# Designing a minibinder against the ribonuclease P protein component

A surface that mixes exposed hydrocarbon with positive charge poses a double problem. A binder must cover the nonpolar side chains while leaving the nearby charges and backbone groups with either water or a suitable partner. The site considered here, on the protein component of ribonuclease P from Gammaproteobacteria, is such a surface.

Target sequence: MAGATAEAQGFPRTARLTQSRDFRAVFADARRHGDRHFTILVGHGCGETARLGLAVSKRAAPRSVDRSRLKRLIRERFRHHLTRLPVVDVVVMVRPIARQCDNPTLIRSLDKLWQRISGPCESS

Starting minibinder, 88 residues: NPPPGPGGMSPAELVPFMRAFIPEGERKKILEEAKKMSKDEIVKLVKKILEEYADKENQKKIVEVIVEDLKSYPSKEGILKVLALMAQ

In silico complex, binder last:
Amino acid sequence: MAGATAEAQGFPRTARLTQSRDFRAVFADARRHGDRHFTILVGHGCGETARLGLAVSKRAAPRSVDRSRLKRLIRERFRHHLTRLPVVDVVVMVRPIARQCDNPTLIRSLDKLWQRISGPCESS
Amino acid sequence: NPPPGPGGMSPAELVPFMRAFIPEGERKKILEEAKKMSKDEIVKLVKKILEEYADKENQKKIVEVIVEDLKSYPSKEGILKVLALMAQ
Repeated sequence: MAGATAEAQGFPRTARLTQSRDFRAVFADARRHGDRHFTILVGHGCGETARLGLAVSKRAAPRSVDRSRLKRLIRERFRHHLTRLPVVDVVVMVRPIARQCDNPTLIRSLDKLWQRISGPCESS
Repeated sequence: NPPPGPGGMSPAELVPFMRAFIPEGERKKILEEAKKMSKDEIVKLVKKILEEYADKENQKKIVEVIVEDLKSYPSKEGILKVLALMAQ
């Protein structure tokens, strides 16, 4: 684990949705997961790992510092689950109430959602 | 669902994406103004508004997808349905 490449230690570019067609593919056939804080759209992936797109809009969090905090939490929890996630493309949307919530609450919310997307706990 | 076209989103499917960007207080105003416009004018209005609330480049790409789907509707009636559902 120590000494992994810089790509393996961070949020690699190959795990990010960057093209309009990637977002279109997710939106066209997404399965929805969500709770009161987040909506996660899950589309069919086409790469080697799960990929993440973020939709933390100015409507959901008008202040840049709040958007940065939310994005960081979402990315961190996504990375934590990445090896267990199927090869899917996901878009995370933030509901406005999330900006008012503390980090532990949001972490619990994201972890439950990521676990649902990974599928039943069959000790996969 | 009578769709706009292959791979396009229905009005109900577009609503969550529209609401992600457009504040609640602006939604009815946009609907009422759009009723007076042509399809092309509505698409331009919605594009401008969505881009105002997009934070970064990847959100602008999401806006592009929304706008392309709205353009694919055969008439403004489909777009007005999206706006009406969004404003509820």

On the target, Phe23 and Phe27 of a helix join the strand residues Leu41, Ala55 and Met93 in a nonpolar patch. The site also includes a loop running from Val56 to Arg59 and a helix bearing Arg67 and Lys71. The binder meets it mainly with helices 1 and 4, helix 3 and the connecting loops.

All structures and binding outcomes described here are computed predictions, not measurements. Each variant is made from, and compared with, the best design so far, called the template.

1. The mutation P16L, in binder helix 1, raises predicted affinity greatly. Proline only grazes target Arg32 and Met93, whereas leucine rests against Met93. Better nonpolar contact is a likely cause, and removing a proline may also steady the helix. A salt bridge from binder Asp69 to target Arg24 is lost, but the variant still becomes the template.

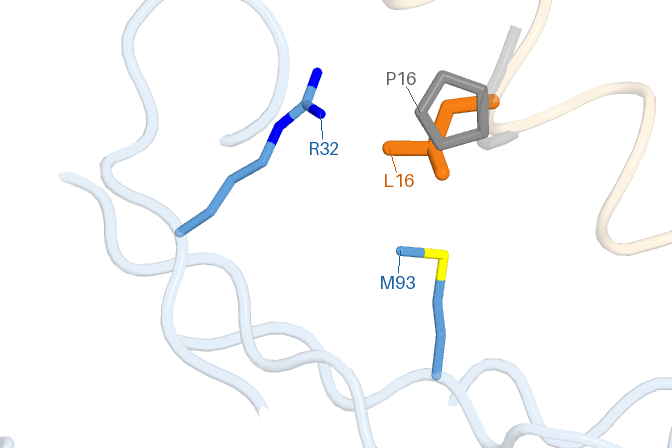
P16L beside target Arg32 and Met93, with the old side chain in gray, the new one in orange and target residues in blue. Each close-up shows one of several predicted models, with close polar atoms joined by dashes; the description keeps to bonds found in a majority of the models.

2. With F21K in helix 1 and E64A in helix 4 together, predicted binding is sharply reduced. In the template, Phe21 lies against target Ser57 and Glu64 forms a hydrogen bond with target Ser20. The variant cannot be placed reliably on the target. Putting lysine near a basic loop and removing a hydrogen-bonding group could both be costly, but their effects cannot be separated.

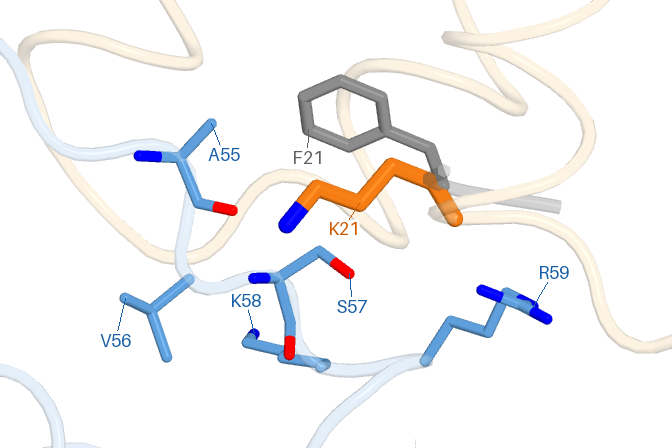
F21K, with the variant superimposed on the template's pose, near target residues Ala55 to Arg59.

3. Predicted affinity falls when K56P is introduced in the loop before helix 4. Lysine has marginal contact with target Lys71, and proline has equally little with target Lys58, while binder Glu57 gains a salt bridge to Lys71. These contacts do not explain the loss; perhaps proline restricts the loop unfavorably. Lys56 is retained.

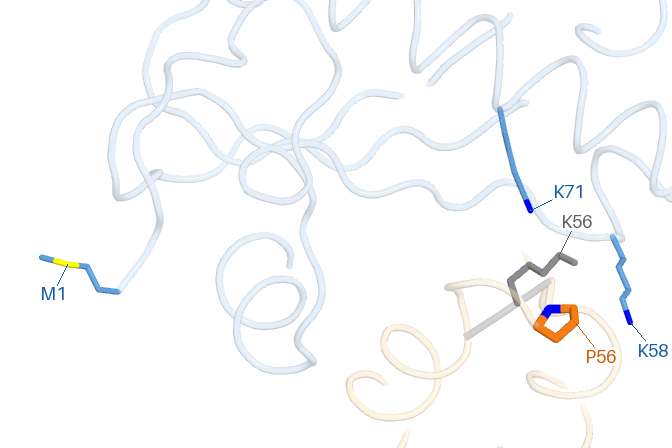
K56P with target Met1, Lys58 and Lys71.

4. E68W, in helix 4, is predicted to be very harmful. Glu68 sits just within reach of target Arg24, and with tryptophan there is no dependable model of the complex. A bulky, neutral ring may be a poor replacement for a carboxylate that complements the arginine even at a distance.

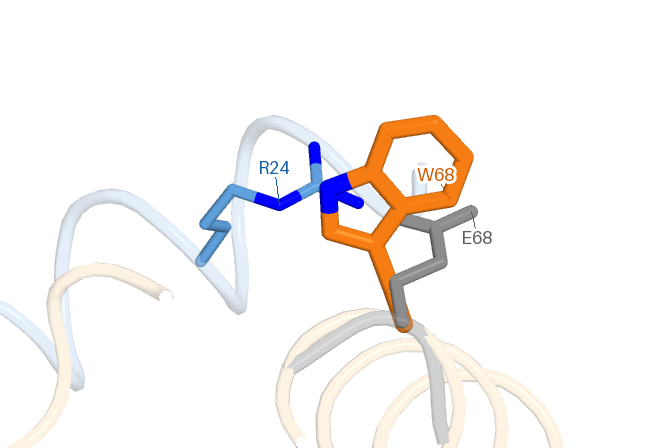
E68W near target Arg24, with the variant overlaid on the template's pose.

5. Q59Y, near the start of helix 4, lowers predicted affinity steeply. The template's glutamine contacts target Ala55 and Val56 and hydrogen-bonds to the Val56 backbone. The variant's binding geometry is uncertain, but a rigid aromatic ring is plausibly too large to sit so near the target's main chain and preserve that bond.

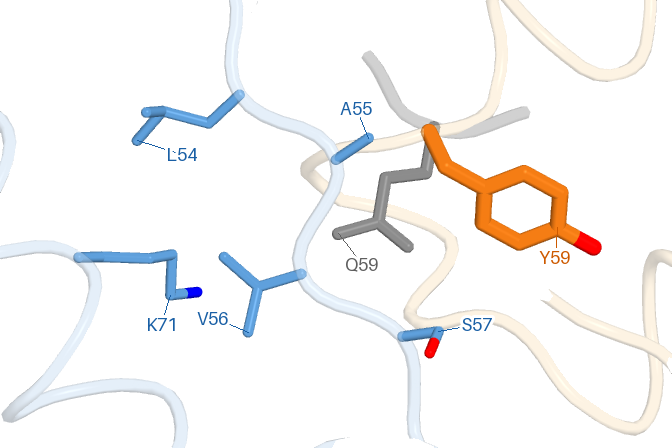
Q59Y with target Leu54, Ala55, Val56, Ser57 and Lys71.

6. At the same position, Q59D improves predicted binding. Aspartate gives up glutamine's packing against target Ala55 and Val56 but keeps the hydrogen bond to the Val56 backbone. Taken with the tyrosine result, this suggests that the polar contact matters more than bulk, and a negative charge may also suit the basic surroundings. Asp59 joins Leu16 in the template.

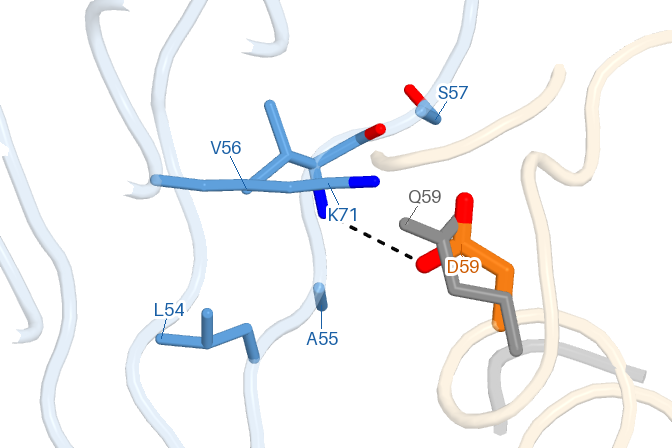
Q59D with target residues Leu54 to Ser57 and Lys71.

7. Predicted binding is reduced by L16T in helix 1. Threonine touches target Arg32 and hydrogen-bonds to it, but leucine's contact with Met93 disappears. Since leucine outperforms both proline and threonine, reaching the methionine appears to be what counts. A new hydrogen bond need not compensate, because its partners must first give up their bonds to water.

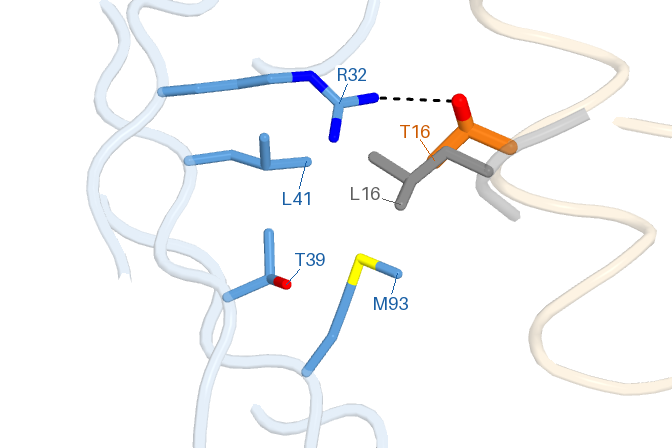
L16T among target Arg32, Thr39, Leu41 and Met93.

8. P23D, in the loop after helix 1, causes a large fall in predicted affinity. Both residues only brush target Arg59, and aspartate forms no salt bridge with it, so the contacts leave the result unexplained. One possibility is that proline's rigidity holds this loop in a useful shape.

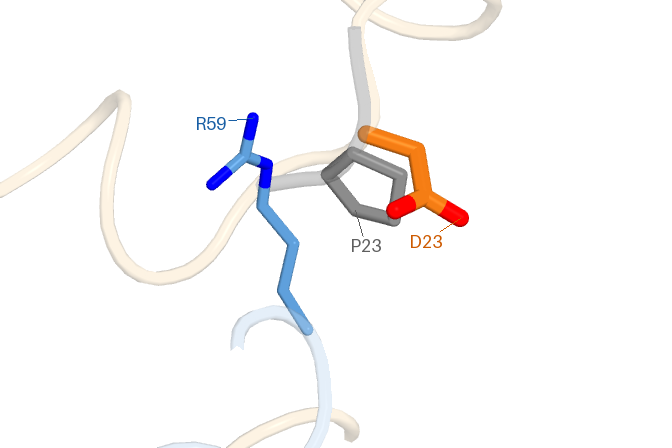
P23D beside target Arg59.

9. D55E, in the loop between helices 3 and 4, is predicted to be severely harmful. Asp55 nestles against target Arg67 and forms salt bridges with Arg67 and Lys71. Glutamate has the same charge, yet the variant finds no trustworthy bound position. Its extra methylene group may put the carboxylate beyond the best distance for these partners.

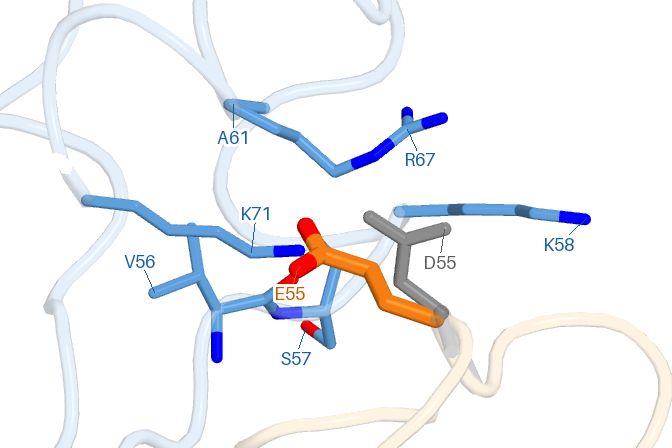
D55E, with the variant placed in the template's pose, near target Val56 to Lys58, Arg67 and Lys71.

10. Predicted affinity drops far below the template's with Y53K in helix 3. Tyr53 lies along target Lys58 and Arg59, and its backbone hydrogen-bonds to that of Lys58. No reliable contacts can be assigned to the variant. Repulsion between the new lysine and this positively charged loop is a reasonable inference.

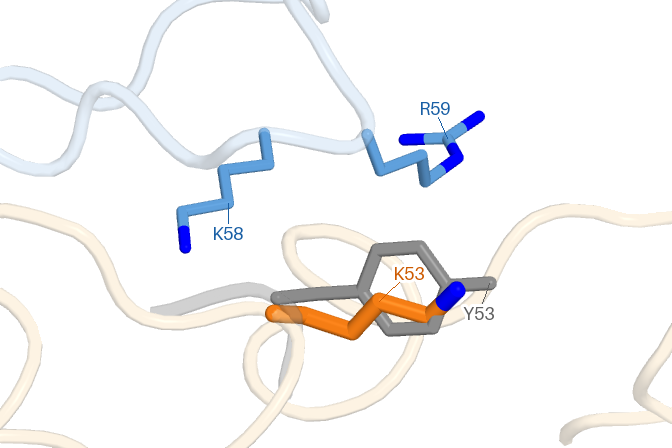
Y53K near target Lys58 and Arg59, with the variant superimposed on the template's pose.

11. Shortening a helix 4 side chain by I62V reduces predicted binding. Isoleucine reaches target Phe23, Phe27 and Ala55; valine keeps the phenylalanines but loses the alanine. The missing carbon probably leaves a gap over the nonpolar patch, and the template keeps Ile62.

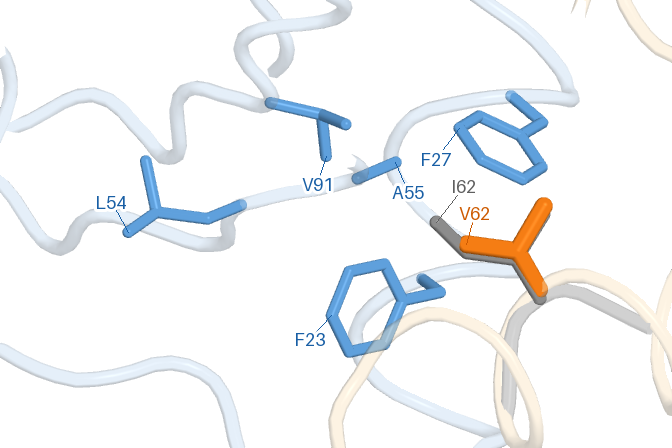
I62V among target Phe23, Phe27, Leu54, Ala55 and Val91.

12. Shortening a helix 1 side chain by F17L raises predicted affinity. Phenylalanine contacts target Phe27, Leu41 and Met93, while leucine keeps only Phe27 and Met93. The contacts alone do not account for the gain, although leucine may fit with less strain and generally favors helix formation. Leu17 is carried forward with Leu16 and Asp59.

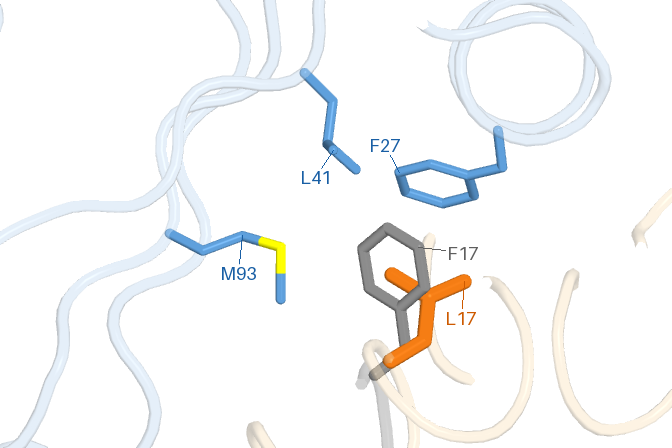
F17L with target Phe27, Leu41 and Met93.

13. When D55E is made in this new template, predicted binding is again greatly reduced. The loop aspartate pairs with target Arg67 and Lys71 as before, and the glutamate variant again has no well-defined placement. The change at binder position 17 evidently does not make the longer acid acceptable.

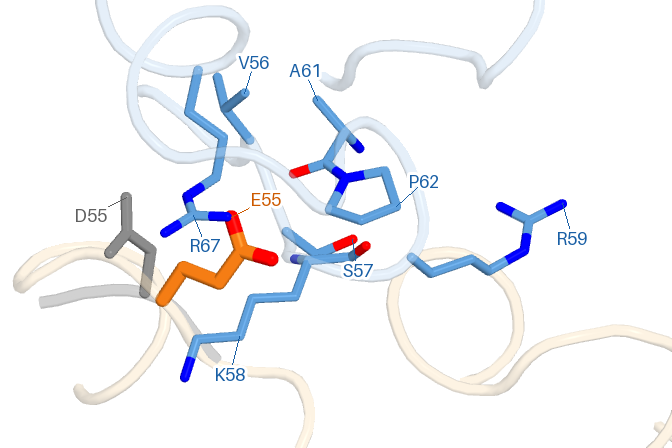
D55E, with the variant overlaid on the template's pose, near target Val56 to Arg59, Ala61, Pro62 and Arg67.

14. Y53L, in helix 3, is predicted to be highly harmful. The main-chain hydrogen bond to target Lys58 survives, and binder Glu52 gains a backbone hydrogen bond to the same residue, but tyrosine's packing against Lys58 is lost. Backbone bonding thus seems insufficient. Leucine offers this loop neither a broad ring nor a polar group, which may explain the loss.

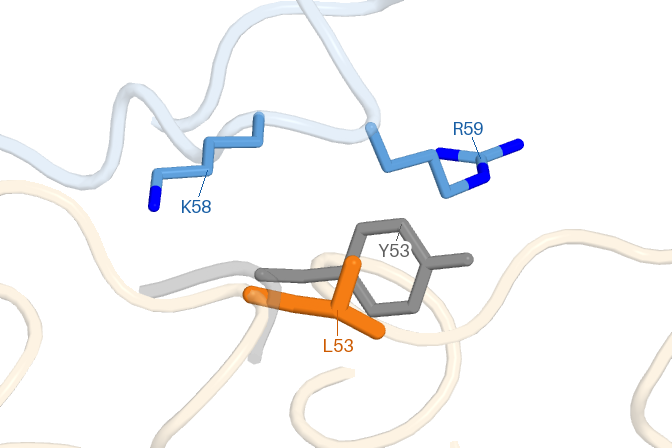
Y53L beside target Lys58 and Arg59.

15. Combining E13L in helix 1 with Y53Q in helix 3 improves predicted binding. Where Glu13 only skims target Phe27 and Ala30, leucine settles against Phe27 and Leu41. Gln53 loses tyrosine's packing but retains the main-chain bond to target Lys58 and adds a hydrogen bond to the Arg59 backbone. Elsewhere, binder Pro23 closes against Arg59, binder Glu24 forms a salt bridge with it, and binder Asn58 bonds to the backbone of target Leu17, while binder Leu16 loses contact with Leu41. Both the nonpolar cover and the polar bonding are plausible benefits, but neither mutation is tested alone, so neither can take the credit. Both enter the template.

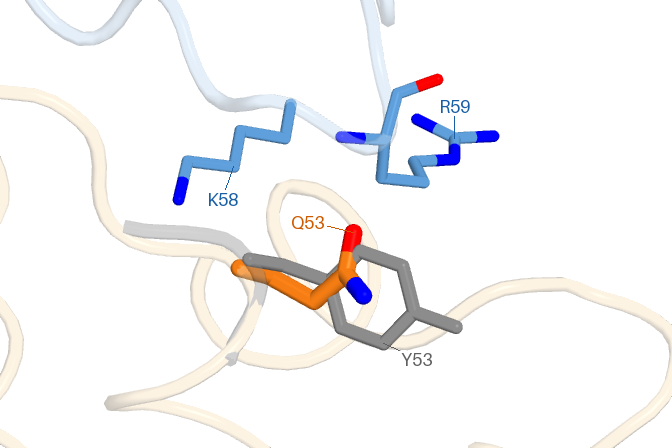
Y53Q beside target Lys58 and Arg59.

16. Made in the template containing Leu13 and Gln53, D55E lowers predicted affinity sharply. This time glutamate keeps aspartate's contact with target Arg67 and its salt bridges to Arg67 and Lys71, but binder Asn58 loses its bond to the backbone of target Leu17. That difference hardly explains so large a fall. The longer side chain may preserve its ion pairs only by displacing the loop and the start of helix 4. Asp55 stays.

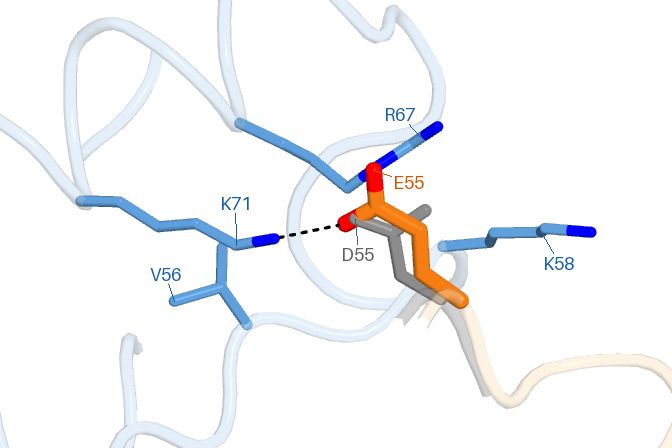
D55E with target Val56, Lys58, Arg67 and Lys71.

The best design overall is variant 15, which carries E13L, P16L, F17L, Y53Q and Q59D. Its predicted binding is far better than that of the starting design, and its interface is modelled with confidence.

Final sequence: NPPPGPGGMSPALLVLLMRAFIPEGERKKILEEAKKMSKDEIVKLVKKILEEQADKENDKKIVEVIVEDLKSYPSKEGILKVLALMAQ

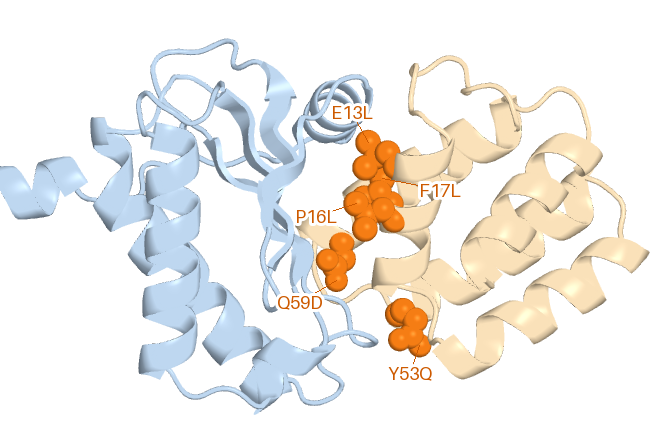
The final complex, with the target in pale blue, the binder in pale orange and side chains that differ from the start as orange spheres.

Against this target, the predictions favor closely fitted aliphatic side chains over the nonpolar patch. Leucines at binder positions 16 and 17 together cover target Met93 and Phe27, and Ile62 spans target Phe23, Phe27 and Ala55. Binder Leu13 extends the cover to target Leu41, although it is supported only in combination with Gln53.

Around the patch, they favor short acids and polar groups that reach the target's backbone. Binder Asp55 pairs with target Arg67 and Lys71, while binder Gln53, Asn58 and Asp59 bond to the target's main chain. In the final model, binder Glu24, Glu64 and Glu68 meet target Arg59, Ser20 and Arg24, respectively.

The predictions disfavor large aromatic rings at binder positions 59 and 68, lysine or leucine at 53, proline or threonine at 16, valine at 62, and the pair F21K and E64A. They also favor keeping Pro23, Asp55 and Lys56 in the binder's loops. Complementary charge alone is not enough on this basic surface: both aspartate at 23 and glutamate at 55 greatly reduce predicted binding.